Interviewer: The target is a DUF6898 domain-containing protein from Alphaproteobacteria, possibly a single domain of it: MSMQSKNITLNEVLIEFRTIGKVTRVSAIDPITNTEVVTVGDTSRGRKELARVAEQKLRYVLSRNIDKISG

The starting nanobody, numbered sequentially along its chain, is: QVQLQESGGGLVQAGSSLRLACAATGSTFRISRMGWYRQAPGKQRGMVAIIFSSGSTYYADSVKGRFTISRDNAKNTVYLQMNSLKPEDTATYYCHATVYPDDVSSTLYENYWGQGTQVTVSS

Modelled complex:
């Protein structure tokens, strides 16, 4: 059984922010699969940290989708 | 509710140019990003170009330098200028838009797709 050490293609993750007051909504999109996840966080955490969280969620979702397809 | 209508497709020779347009109507004030995707027979639908409400753009590697996406916010219309067309660009081109909910704390979003316009590039 062999999964490659990396079976998720996140080289080009697109990030979009929308801020209203203290809340920022973050979309992370994999343009290859057109997969999108959305996270919400405190604007004071900064865009870098908010983007990292959204990308982490996207990686998780993509890995689950691959598992479902292979099962 | 948003409706998207594409136009501008057709049959052209390699090396030619076309300009696609996609007009959005309905409740358009929360459209955050728009884009173009394409699908050739036997292939999966793939991203061509995306434009965000900020004006930032992103392109597939296969079209960089040849295609330009632009957005006219007053008309709620997105355009795709396609130059130096190749037979490999032959596909149905779909307009796409994402709409965010009023509640920014919501993780929901809505996707809208046009019905597609055919672009055929002959050698």
């Amino acid at each position: 059984m062999s999964m490659q050490s990396k079976n998720i293609t996140l080289n080009e993750v697109l990030i979009e922010f929308r801020t209203i007051g203290k809340v920022t909504r973050v979309s992370a999109i994999d343009p290859i699969t057109n997969t999108e996840v959305v996270t919400v966080g405190d604007t004071s955490r900064g865009r870098k940290e908010l983007a990292r969280v959204a990308e982490q969620k996207l990686r998780y979702v993509l890995s689950r989708n691959i598992d479902k397809i292979s099962g | 509710q948003v409706q998207l209508q594409e136009s501008g497709g057709g049959l052209v020779q390699a090396g030619s140019s076309l300009r696609l347009a996609c007009a959005a109507t309905g409740s358009t004030f929360r459209i955050s990003r728009m884009g173009w995707y394409r699908q050739a027979p036997g292939k999966q639908r793939g991203m061509v170009a995306i434009i965000f409400s900020s004006g930032s753009t992103y392109y597939a590697d296969s079209v960089k330098g040849r295609f330009t996406i632009s957005r006219d916010n007053a008309k709620n219309t997105v355009y795709l200028q396609m130059n130096s067309l190749k037979p490999e660009d032959t596909a149905t081109y779909y307009c796409h838009a994402t709409v965010y909910p009023d509640d920014v704390s919501s993780t929901l979003y809505e996707n809208y797709w046009g019905q597609g316009t055919q672009v055929t590039v002959s050698s």

Designer: Every structure and effect here is predicted; none comes from measurement.

Interviewer: The first step is R33F/Y58L. The binder's R33, in CDR1, touches target I29 and forms a salt bridge with E36. Its Y58, in CDR2, hydrogen-bonds to target E12 and rests against L14 and P31. Briefly, what happens to binding?

Designer: It's predicted to suffer, so the starting design remains the parent. No reliable bound arrangement emerges. Both replacements are nonpolar, which probably leaves the target's two glutamates without partners.

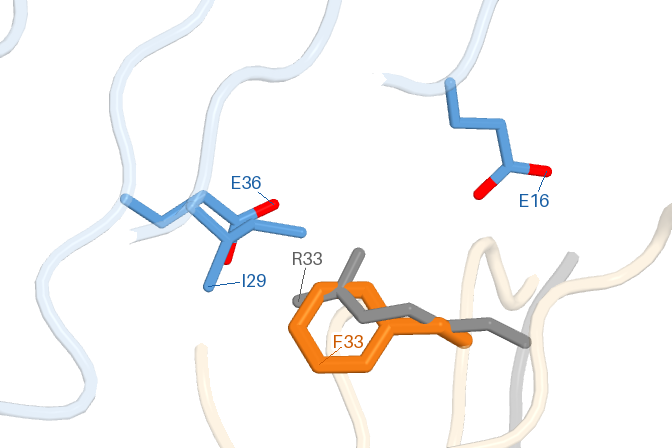
R33F near target E16, I29 and E36, with the old side chain gray, the new one orange and target residues blue. These views use one predicted model apiece and draw its polar contacts as dashes; the description keeps to bonds found in a majority of the models.

Interviewer: In CDR3, V104 touches target R18, I20, V23 and R25, while T107 touches V38. What's the binding outcome of V104P/T107E?

Designer: A predicted improvement, making this the parent. P104 keeps only I20, but E107 lies along target V38, T39 and V40 and forms a salt bridge with K57. Glutamate's length and charge seem to suit that strand and the lysine beyond it.

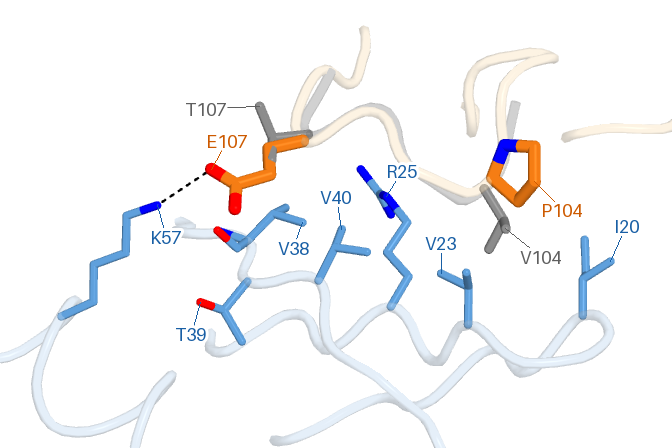
V104P/T107E with target I20, V23, R25, V38, T39, V40 and K57.

Interviewer: P104 now touches target I20, and the binder's L108 has no lasting contact. Explain what P104V/L108W does.

Designer: It leaves modelled binding about the same, and the parent stays. Valine regains target R18 and V23, and W108's backbone hydrogen-bonds to R25, as does binder S32 to E16. But binder Y100 loses R25 and E107 loses V40, so gains and losses may cancel.

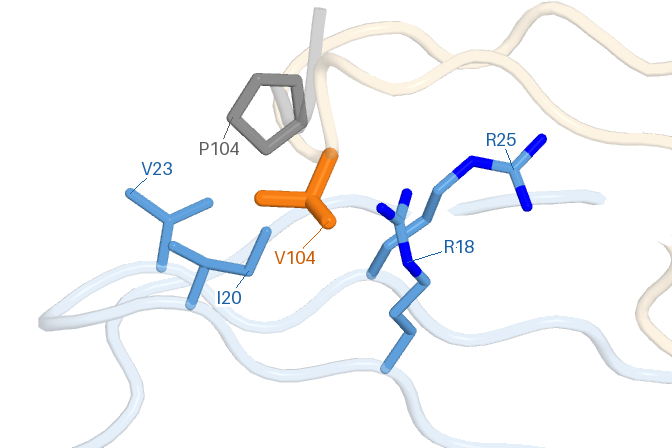
P104V with target R18, I20, V23 and R25.

Interviewer: The binder's S32 grazes target E16, and its F52 sits against L14 and E16. Is binding impaired by S32R/F52Y?

Designer: Yes, severely in the prediction, so both are dropped. The complex has no dependable placement. Arginine might seem a match for E16, but its bulk or tyrosine's hydroxyl may not fit.

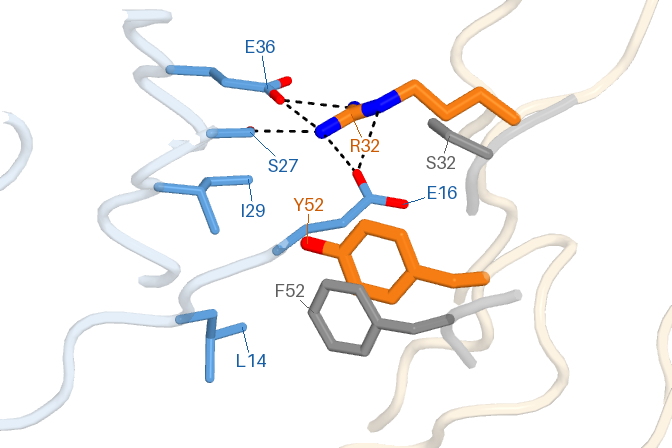
S32R/F52Y with target L14, E16, S27, I29 and E36.

Interviewer: In CDR3, V99 has no stable contact, and S105 brushes target V23 and V40. Briefly, V99Q/S105Y and binding?

Designer: Predicted binding improves, and both changes carry forward. Y105 settles against V23, Q99 still has no stable partner, and binder S32 gains a hydrogen bond to E16. A ring covering valine is a plausible benefit, though glutamine could contribute indirectly.

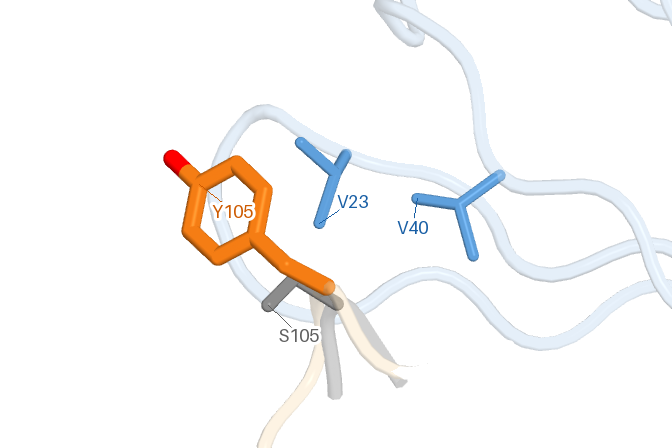
S105Y with target V23 and V40.

Interviewer: I50, in CDR2, just reaches target L14, and Y105 rests on V23. What's the outcome of I50F/Y105V?

Designer: A reduction in computed binding, so the parent stands. F50 makes firmer contact with L14, and V105 still meets V23. The contacts don't explain the decline, although valine offers less surface than tyrosine.

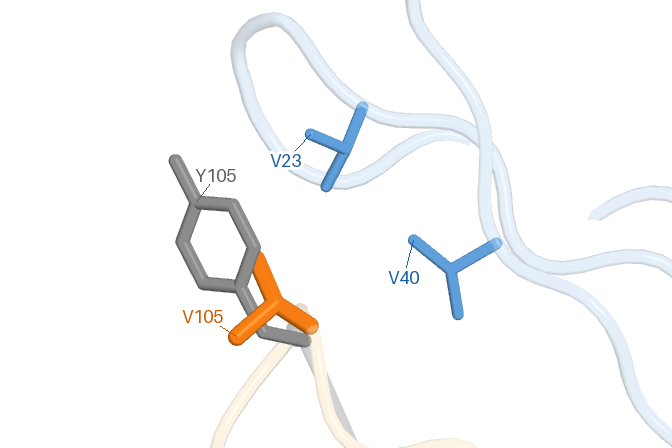
Y105V with target V23 and V40.

Interviewer: Besides Y105 on target V23, the parent has E107 along V38 to V40, hydrogen-bonded to V40's backbone and paired with K57. Explain what Y105V/E107M does.

Designer: It impairs predicted binding and isn't kept. V105 touches V23 and V40, but M107 retains only V38. Binder Y100 also loses hydrogen bonds to target S27 and E36. New backbone bonds to R25 apparently can't make up for the missing polar contacts.

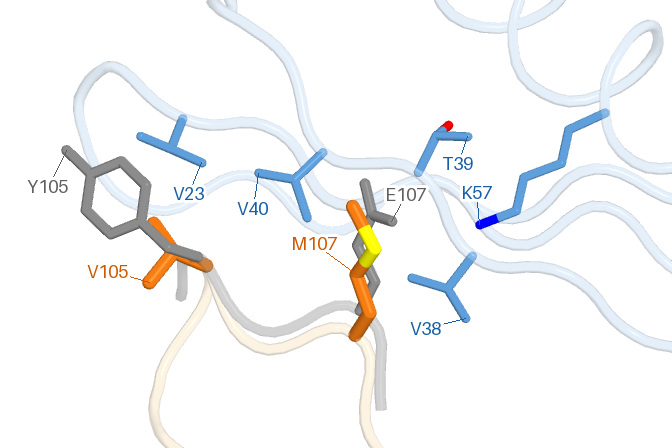
Y105V/E107M with target V23, V38, T39, V40 and K57.

Interviewer: S32 hydrogen-bonds to target E16, and E107 holds V38 to V40 and K57. Is binding impaired by S32N/E107F?

Designer: Yes, the predicted loss is large, and the parent stays. No convincing complex forms. Phenylalanine can't replace glutamate's polar bonds, though asparagine may share the blame.

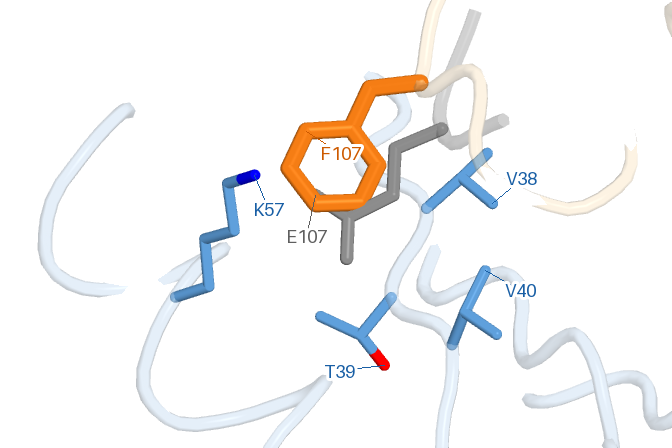
E107F with target V38, T39, V40 and K57.

Interviewer: P104V/E107T restores the original residues where proline touches target I20 and glutamate reaches V38 to V40 and K57. Briefly, the effect?

Designer: Weaker predicted binding, so the reversal is dropped. V104 still touches I20, while T107 reaches only V38. Since P104V was tolerated alongside L108W, losing the glutamate is the likelier cause.

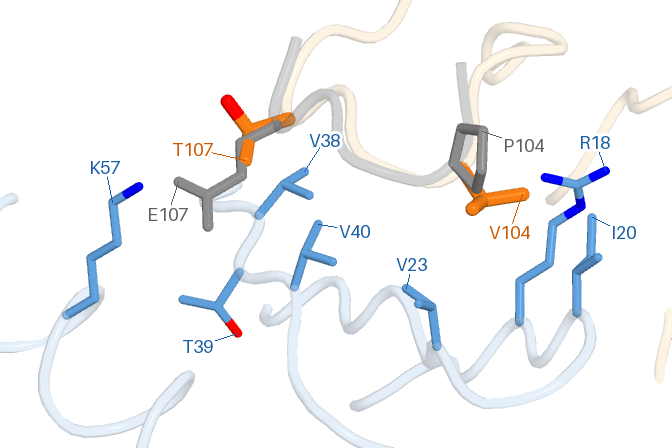
P104V/E107T with target R18, I20, V23, V38, T39, V40 and K57.

Interviewer: R33 touches target I29 and pairs with E36. Y100, in CDR3, leans on target R25 and hydrogen-bonds to S27 and E36. What's the outcome of R33G/Y100D?

Designer: A steep predicted reduction, and neither is kept. The binder has no trustworthy placement. Removing a positive charge and adding a negative one near E36 probably turns attraction into repulsion.

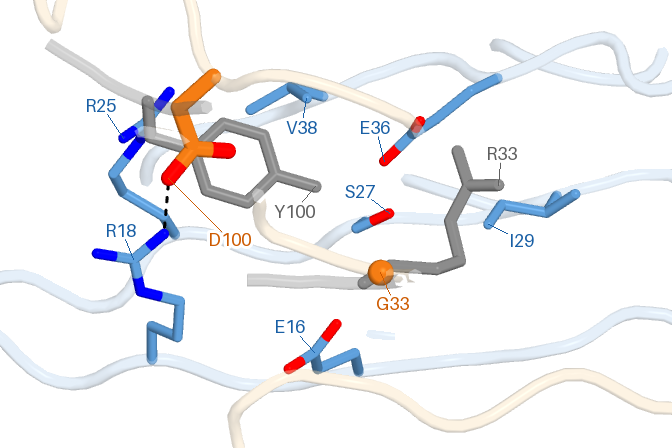
R33G/Y100D with target E16, R18, R25, S27, I29, E36 and V38.

Interviewer: Y100 contacts target R25, S27 and E36, while binder S106 skims R25, V38 and V40. Explain what Y100T/S106R does.

Designer: It greatly impairs modelled binding, leaving no credible complex, so the parent holds. Threonine probably lacks tyrosine's reach, and the new arginine may repel target R25.

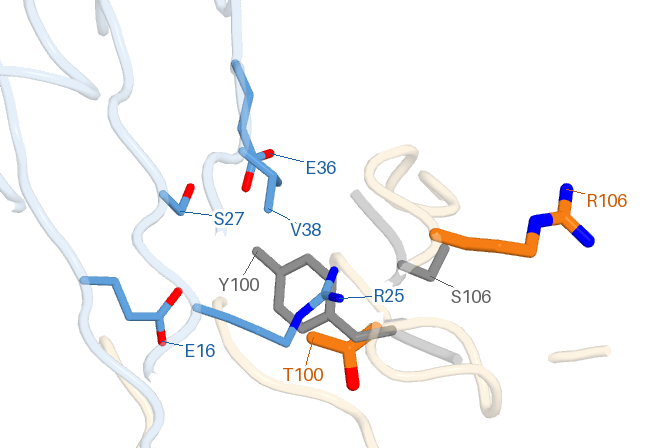
Y100T/S106R with target E16, R25, S27, E36 and V38.

Interviewer: S106 lightly touches target R25, V38 and V40, next to E107 and its bonds to V40 and K57. Is binding impaired by S106M/E107W?

Designer: Yes, heavily in the prediction, and both are discarded. No clear binding arrangement remains. Bulky neighbors may crowd the target strand, and tryptophan can't form the salt bridge.

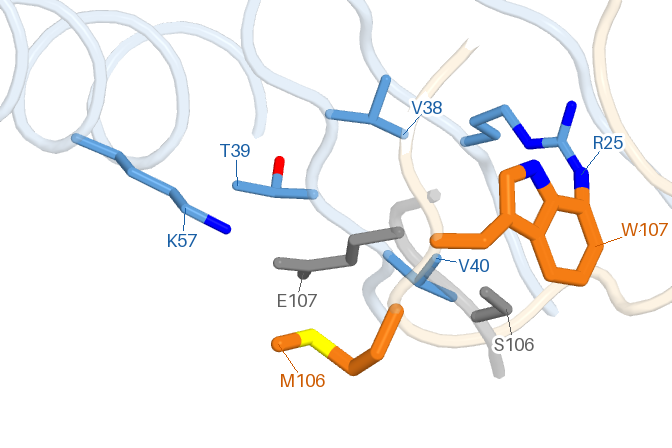
S106M/E107W with target R25, V38, T39, V40 and K57.

Interviewer: S32 bonds to target E16, and Y105 covers V23. Briefly, S32K/Y105F and binding?

Designer: It's expected to weaken, so the parent remains. F105 keeps V23, but K32 lands near target R18. Binder R33 gains a salt bridge with E16, while F52 loses I29. Repulsion between K32 and R18 is a likely cost, though the missing hydroxyl could matter too.

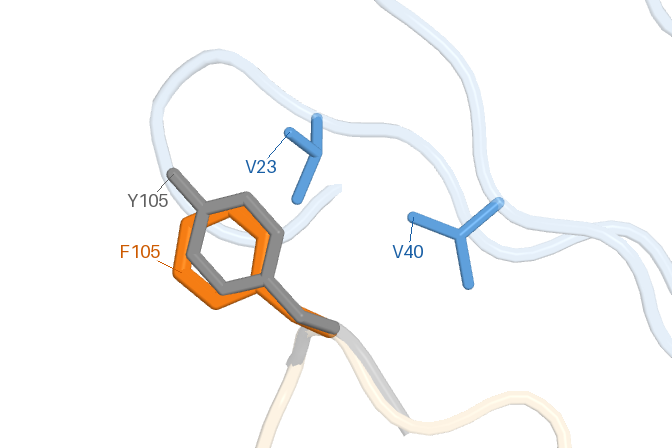
Y105F with target V23 and V40.

Interviewer: S32 bonds to target E16, Y58 meets E12, L14 and P31, Y100 meets R25, S27 and E36, and Y105 meets V23. What's the outcome of S32P/Y58L/Y100L/Y105N?

Designer: A large computed reduction, with no reliable complex, so nothing carries forward. Aromatic surface and hydrogen-bonding groups disappear together, and no single change can be blamed.

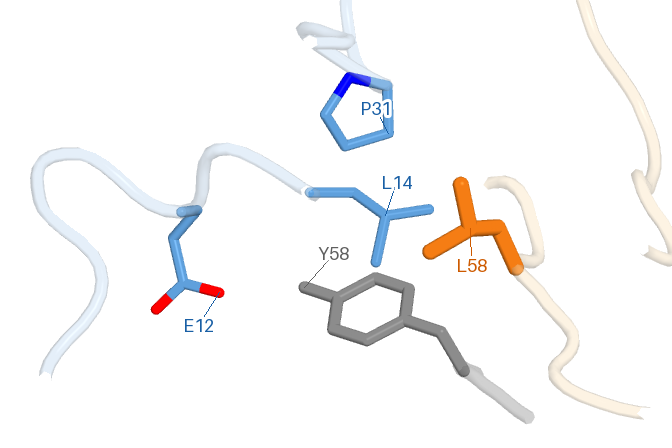
Y58L with target E12, L14 and P31.

Interviewer: Again Y100 holds target R25, S27 and E36, with S106 grazing R25, V38 and V40. Explain what Y100E/S106G does.

Designer: It impairs predicted binding, and the parent stays. E100 forms salt bridges with target R18 and R25, and the backbones of G106 and P104 bond to R25. However, tyrosine's hydrogen bonds vanish, as does binder Y109's bond to the E36 backbone. The new charge pairs may be worth less than what they replace.

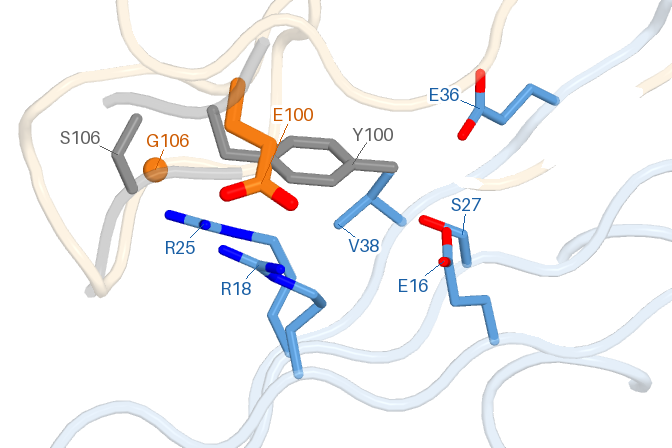
Y100E/S106G with target E16, R18, R25, S27, E36 and V38.

Interviewer: R33 and Y100 both engage target E36, with R33 also on I29 and Y100 on R25 and S27. Is binding impaired by R33Y/Y100H?

Designer: Yes, sharply in the prediction, so neither is adopted. The binder finds no convincing position. Tyrosine lacks arginine's charge and histidine is shorter than tyrosine, so E36 may lose both partners.

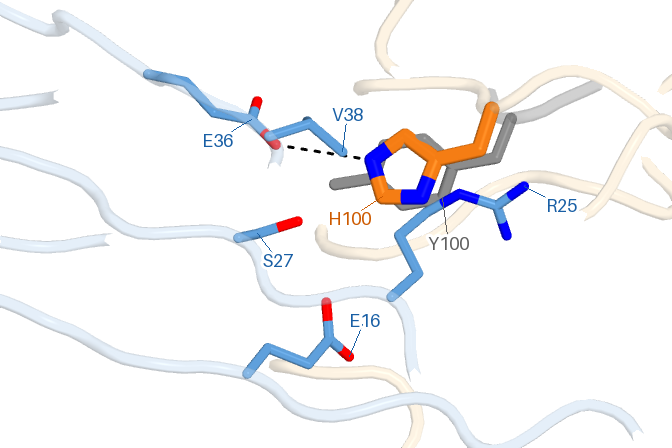
Y100H with target E16, R25, S27, E36 and V38.

Interviewer: In CDR2, I50 grazes target L14 and S53 grazes E16. In CDR3, T98 brushes E36, while Y109 touches E36 and V38 and bonds to E36's backbone. Briefly, I50L/S53M/T98V/Y109H and binding?

Designer: Predicted binding improves, and this becomes the parent. L50, M53 and V98 keep the same faint contacts. H109 stays against E36 and V38 without the hydrogen bond, and binder S32 loses its bond to E16. These contacts don't account for the gain, and no change is isolated.

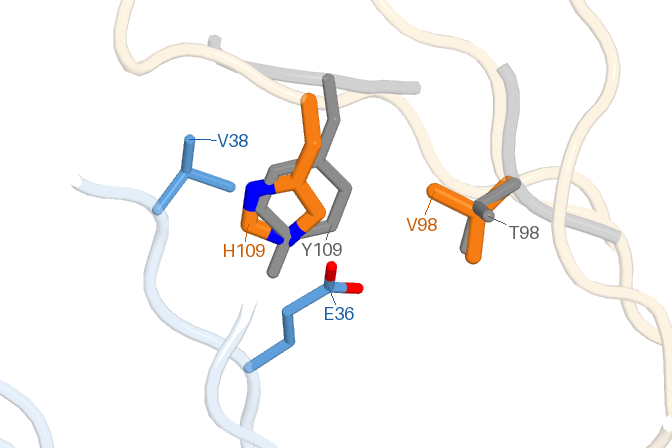
T98V/Y109H with target E36 and V38.

Interviewer: Which design is best overall?

Designer: That last one, carrying I50L/S53M/T98V/V99Q/V104P/S105Y/T107E/Y109H. It's predicted to bind far better than the start, with moderate confidence in its interface: QVQLQESGGGLVQAGSSLRLACAATGSTFRISRMGWYRQAPGKQRGMVALIFMSGSTYYADSVKGRFTISRDNAKNTVYLQMNSLKPEDTATYYCHAVQYPDDPYSELHENYWGQGTQVTVSS

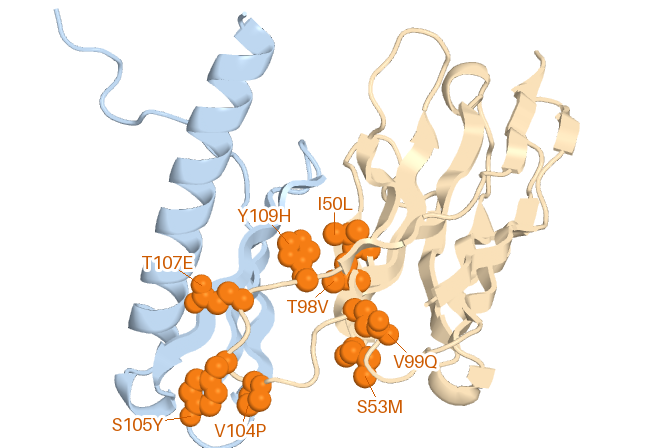
The whole final complex, with the target pale blue, the binder pale orange and side chains differing from the start as orange spheres.

Interviewer: What does this target want from a binder?

Designer: The predictions favor glutamate at binder position 107, reaching along target V38 to V40 and pairing with K57. They favor arginine at 33 and tyrosine at 100 around target E36, and tyrosine at 58 for E12, L14 and P31. Every step replacing any of these fared worse, although always with other changes.

The supporting contacts come from rings: binder Y37 on target N34, F52 on E16 and I29, P104 on I20, Y105 on V23, and H109 on E36 and V38.

The predictions favor keeping serine at 32 and 106, and avoiding bulk or positive charge there, near target R18 and R25. They also argue against trading the polar contacts of E107 for hydrophobic bulk, or those of Y100 for new salt bridges.